User: The target is antibiotic biosynthesis monooxygenase from Parachlamydiales: MFAVIYRGYVKTGCEAYYLECWTTVASYFVEECGALGSTLHKTDEGMWIAYSKWPDKATRDALWSSGKGEANAKLPLHVQEAINGLKLCLEEEKLLPEICMEVLEEIAPRRF

The starting nanobody, numbered sequentially along its chain, is: QVQLQESGGGLVQAGGSLRLSCAASGSISNINVVGWYRQAPGKQRELVAVIGITMRAYADSVKGRFTISRDNAKNTVYLQMDSLRPEDTAVYYCNALEAGIYGGSYWGQGTQVTVSS

Folding the sequences together gives this model.
Amino acid sequence: MFAVIYRGYVKTGCEAYYLECWTTVASYFVEECGALGSTLHKTDEGMWIAYSKWPDKATRDALWSSGKGEANAKLPLHVQEAINGLKLCLEEEKLLPEICMEVLEEIAPRRF
Amino acid sequence: QVQLQESGGGLVQAGGSLRLSCAASGSISNINVVGWYRQAPGKQRELVAVIGITMRAYADSVKGRFTISRDNAKNTVYLQMDSLRPEDTAVYYCNALEAGIYGGSYWGQGTQVTVSS
């Protein structure tokens, strides 16, 4: 199982629009692209952090690396716009690299 | 390269209207999102409005007063500003984004809007 952290700072006034765009993208990835869940966080220091899980890194990378620079041209137009909405909302001078992780162990509550 | 030029700023009385234009030139086929931002003296730059191909969004402070639109034949995005208030006084910037993870962003030089009471 693969997990990834995306980190950044959201421009003043963009917070609601960023959340809307993130929800659009994350929902589509879970519903249509094999993502195993996503959670968006804001730290006490004002950083915005998304945590996303995937079956493997190749499944996540296929959305972006098939055709390289063609960022999955088959994504619906509204999802492509939402991705650009995220970029518009982020402080460009404070961009941070993603953190790729192997999930070694996961303990979850019992479902009833 | 994409170049953006804002126009339509000026001095207006409170309650008045202005229309800002953001005209794009160069290779714009990959531009799918345009935002308007403003910066008042001594304040952080803030988002005002954004337009995509299928969506529009507005800052809460301008909802119902400002309208963003685009004319693809002219490669121009407009910001219609109605019921202007002194607190809308700022330099207004347009920002255009290329599609894709590594697409660039382009800024205009800004246009001054001054709303007198």

Advisor: All structures and outcomes here are computed, with effects on binding inferred from predicted complexes rather than measured.

User: The first step mutates the nanobody with I53H in CDR2 and I101Y in CDR3. What happens?

Advisor: The starting design has no reliable pose, so neither isoleucine has known contacts. The modelled interface is essentially unchanged and the pose stays uncertain. The start remains the reference, the best design so far.

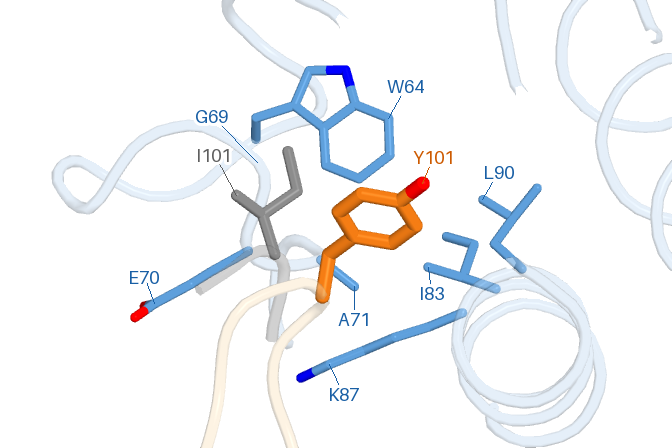
I101Y near target W64, I83 and K87, with the old side chain gray, the new one orange and target residues blue. Throughout, dashed lines are the polar contacts of just the one model drawn; the text goes by what most predictions agree on, which may be fewer bonds.

User: What about G52S and T54S in CDR2?

Advisor: Their original contacts are likewise unknown. The modelled interface deteriorates, with no dependable pose to explain why.

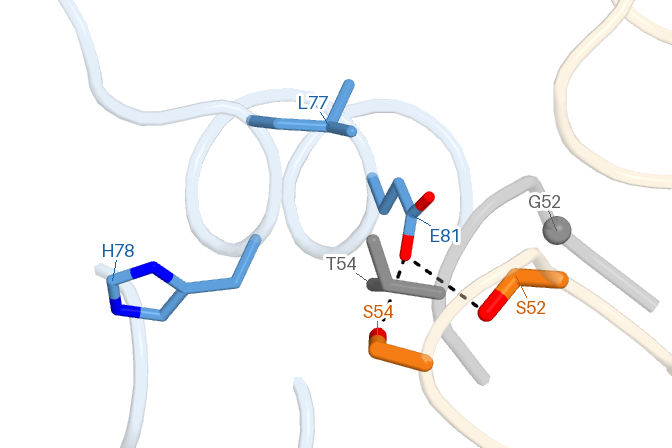
G52S and T54S near target L77, H78 and E81.

User: And G100R with S105D in CDR3?

Advisor: These also start without assignable contacts. Adding the two charges makes the modelled interface deteriorate, and the binder's placement remains unresolved.

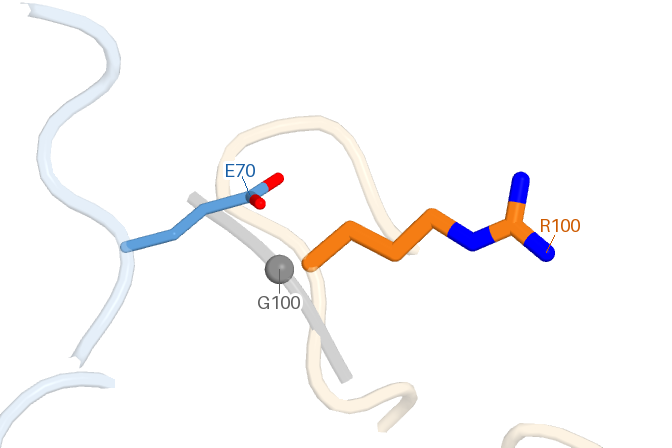
G100R near target E70, with the old binder laid onto the new pose.

User: How do N32G in CDR1 and Y102D in CDR3 fare?

Advisor: Neither old residue has established partners. The modelled interface improves and a credible pose emerges, making this the reference. G32 and D102 make no consistent target contact, so the benefit may be indirect, perhaps through loop shape.

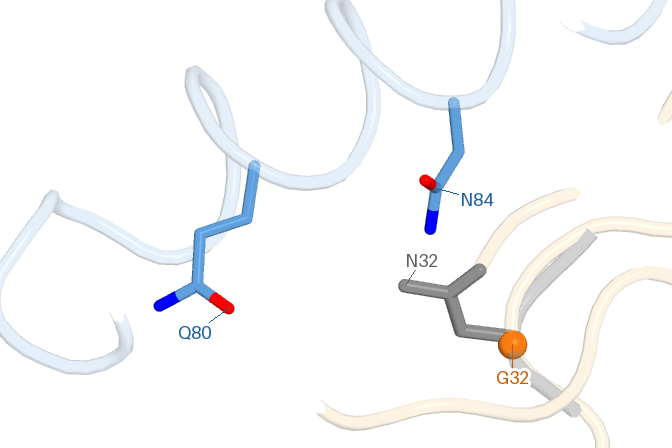
N32G near target Q80 and N84.

User: Next come V34L and G52F. V34 grazes target L88, and G52 grazes target E81.

Advisor: The modelled interface deteriorates sharply, and the pose becomes unreliable again. Both mutations add bulk, possibly where there is little room.

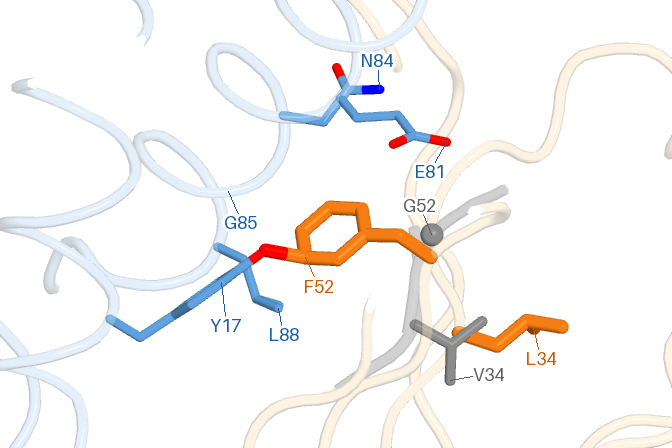
G52F and V34L near target Y17, E81 and L88.

User: What of M55H and L97V? M55 rests against target Y17 and E81, and L97 against target K87 and L88.

Advisor: Together they improve the modelled interface and enter the reference. H55 keeps both partners and hydrogen-bonds to them, while V97 adds target N84. Binder I101 now meets target W64 and N72, and the G103 backbone bonds to target K87. The shorter valine may let CDR3 settle closer.

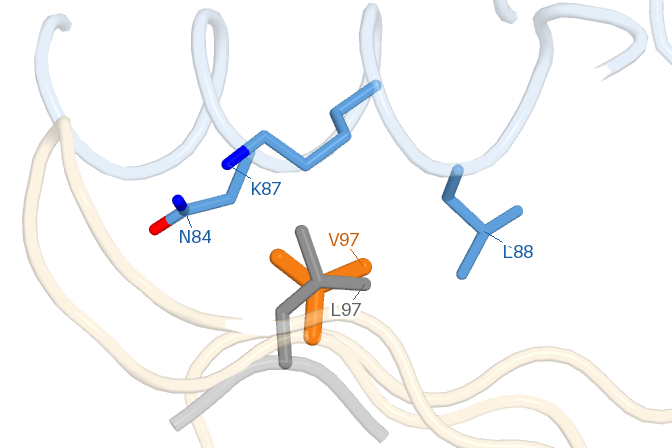
L97V beside target N84, K87 and L88.

User: Suppose V97L is paired with S105M. V97 contacts target N84, K87 and L88, while S105 hydrogen-bonds to target E92.

Advisor: The modelled interface deteriorates. L97 loses target K87, and M105 touches E92 without the hydrogen bond, probably a poor exchange beside a carboxylate. Binder G103 also loses its bond to target K87, and binder W107 its contact with target K11.

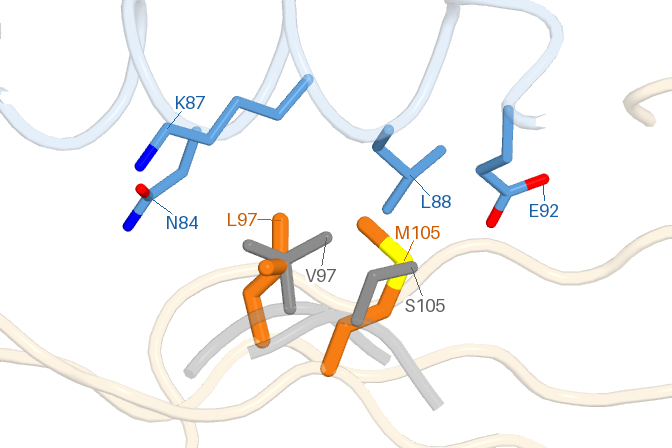
V97L and S105M near target N84, K87, L88 and E92.

User: How about V33I and G103T? V33 lies against target N84 and L88, and G103 has its backbone bond to target K87.

Advisor: This pair causes the modelled interface to deteriorate. I33 adds target Y17, but T103 has no stable contact, and framework E46 and L47 lose contacts with target T12 and G13. The extra bulk may shift the whole binder.

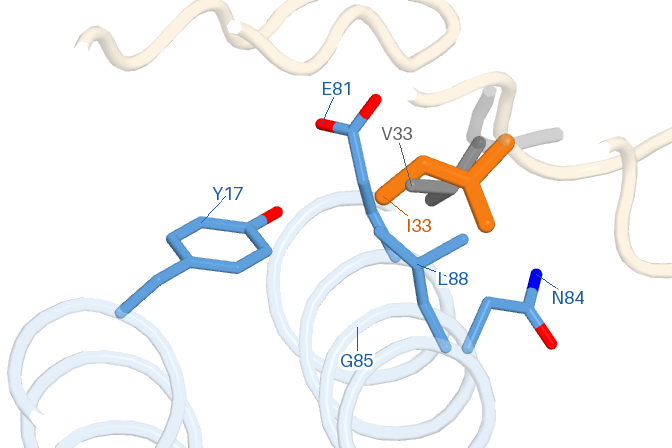
V33I near target Y17, N84 and L88.

User: Then H55K and I101L? H55 hydrogen-bonds to target Y17 and E81, and I101 touches target W64 and N72.

Advisor: The modelled interface improves, and both mutations carry forward. K55 forms a salt bridge with target E20 and a backbone bond to E81. L101 keeps both contacts and takes over the backbone bond to target K87 from binder G103. Lysine plausibly suits this acidic patch, though either mutation could be responsible.

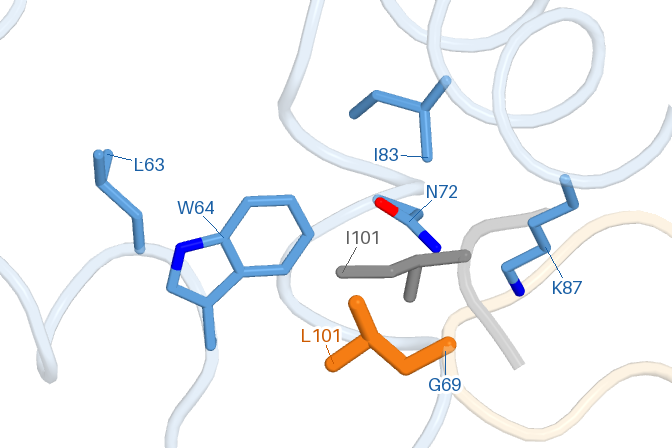
I101L near target W64, N72 and K87.

User: What do G52R and D102E do? G52 only brushes target E81, and D102 leans on target K68.

Advisor: They make the modelled interface deteriorate severely. R52 contacts target Y17 and E81 and forms a salt bridge with E20, but binder K55 loses its bonds to E20 and E81, and binder T54 leaves target L77. E102 makes only glancing contacts. Arginine seems to displace its neighbours.

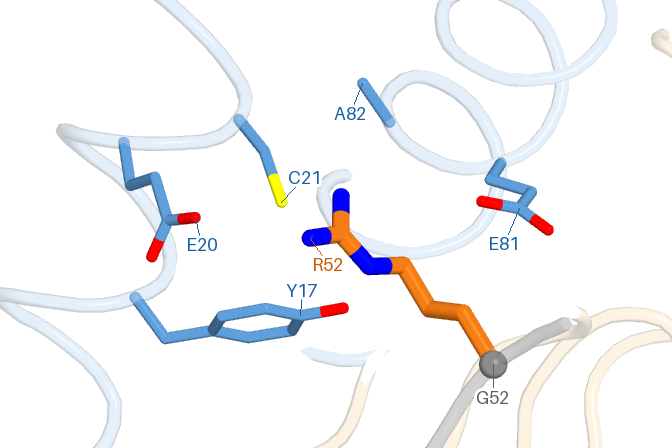
G52R near target Y17, E20 and E81.

User: And G52E with V97G? G52 skims target E81, while V97 sits against target N84, K87 and L88.

Advisor: A steep deterioration of the modelled interface follows. E52 hydrogen-bonds to target Y17 but puts a negative charge beside E81, and binder K55 loses its backbone bond there. G97 gives up valine's packing. Repulsion and lost packing may both contribute.

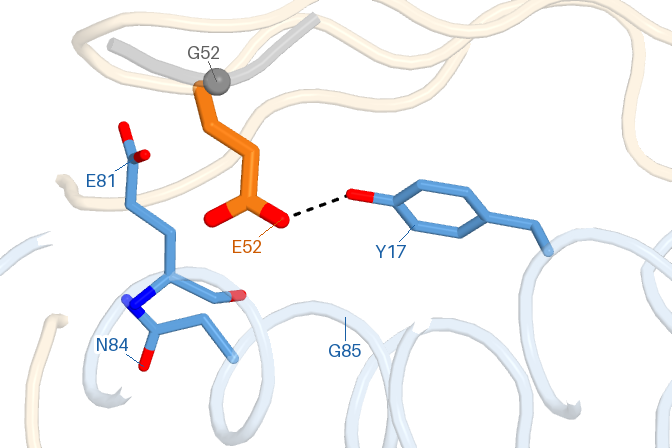
G52E near target Y17 and E81.

User: Now A57V and L101I. A57 touches target Y17, while L101 contacts target W64 and N72 and bonds to K87 through its backbone.

Advisor: Here the modelled interface improves, giving a new reference. V57 offers target Y17 more nonpolar surface, and I101 lies against target W64 and L75. The binder's E98 and G100 backbones bond to target N84, and G103 regains K87. That suggests a better seated CDR3, although neither mutation is isolated.

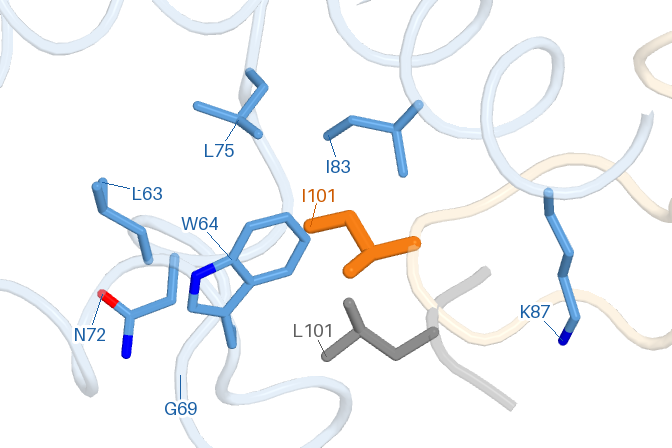
L101I near target W64, L75 and K87.

User: What follows from V57N and D102Y? V57 rests on target Y17, and D102 scarcely reaches target K87.

Advisor: The modelled interface deteriorates. N57 still touches target Y17 and Y102 meets K68, but binder G100 loses its bond to target N84, and binder W107 leaves target K11. Polar asparagine may suit the aromatic ring less well.

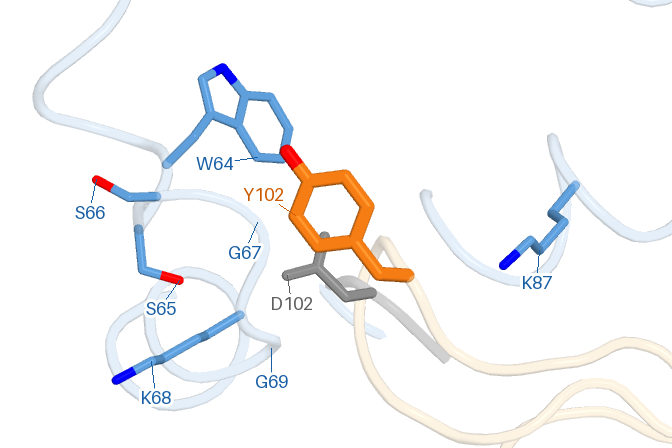
D102Y near target W64, K68 and K87.

User: How does I101Y with D102E turn out? I101 packs against target W64 and L75, and D102 grazes target K87.

Advisor: With these, the modelled interface deteriorates. Y101 keeps target W64 and gains a backbone bond to K87 but loses L75, while E102 brushes target G67 and N72. Both backbone bonds to target N84 disappear, suggesting that the larger residues shift CDR3.

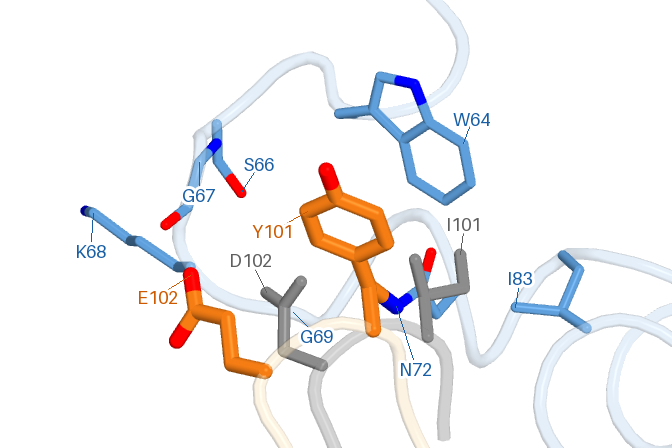
I101Y and D102E near target W64, G67 and N72.

User: What about K55M and A99L? K55 bonds to target E20 and E81, and A99 lightly touches target N84.

Advisor: The modelled interface holds about level, so the reference stands. M55 trades those bonds for packing against target Y17 and E81, and L99 reaches target L77. Either the new packing compensates or the salt bridge matters little.

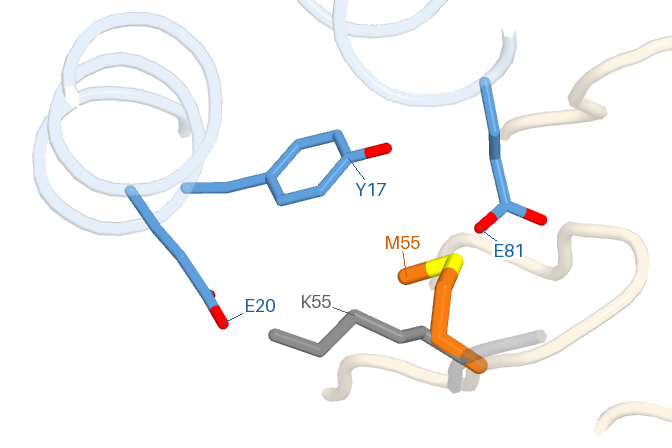
K55M near target Y17, E20 and E81.

User: And D102L with S105R? D102 has its faint contact with target K87, and S105 its hydrogen bond to target E92.

Advisor: The result is a deterioration of the modelled interface. L102 finds no lasting partner. R105 bonds to the backbone of target K87 and touches E92, but serine's hydrogen bond is gone, as are both backbone bonds to target N84. The new contacts apparently fail to compensate.

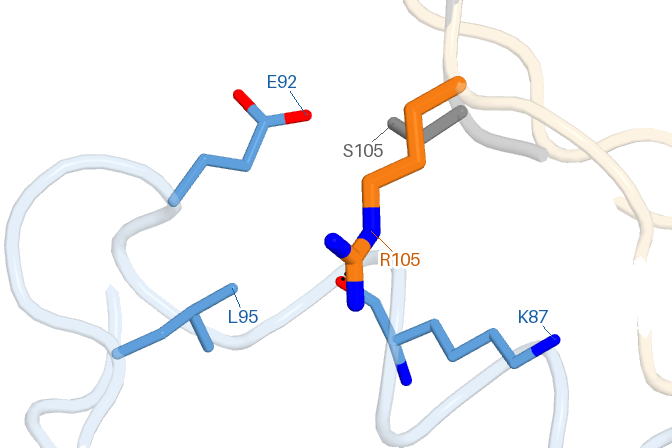
S105R near target K87 and E92.

User: Which design is best overall, and what does this target want?

Advisor: The best carries N32G, M55K, A57V, L97V and Y102D, with a confident modelled interface greatly improved over the start: QVQLQESGGGLVQAGGSLRLSCAASGSISNIGVVGWYRQAPGKQRELVAVIGITKRVYADSVKGRFTISRDNAKNTVYLQMDSLRPEDTAVYYCNAVEAGIDGGSYWGQGTQVTVSS

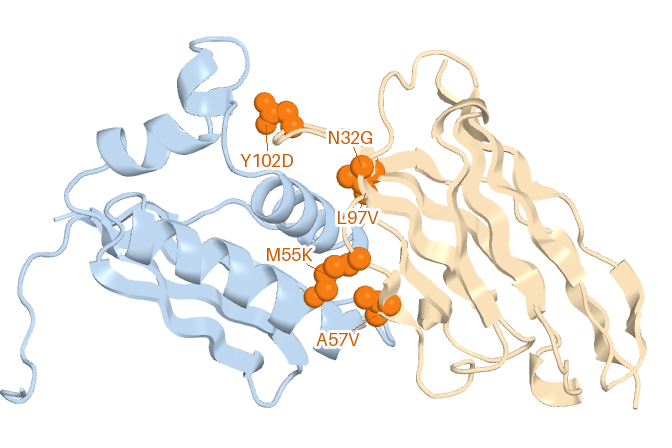
The final complex, with the target pale blue, the binder pale orange and side chains that differ from the start as orange spheres.

The predictions favor compact nonpolar side chains against the target's helices: binder V33 and V97 on target N84 and L88, V50 and V57 on target Y17, and I101 on target W64 and L75. Binder position 55 accepts lysine, reaching target E20, or methionine when paired with L99.

They also favor preserving hydrogen bonds from binder residues 53 to 55 to target E81, from the CDR3 backbone to target N84 and K87, and from binder S105 and W107 to target E92. Framework Y37, Q44, E46 and L47 hold the target's K11 to C14 stretch.

In the binder, the models disfavor replacing G52 or G103, enlarging D102 or S105, and swapping V97 for leucine or glycine. Since mutations always come in pairs, each individual preference remains an inference.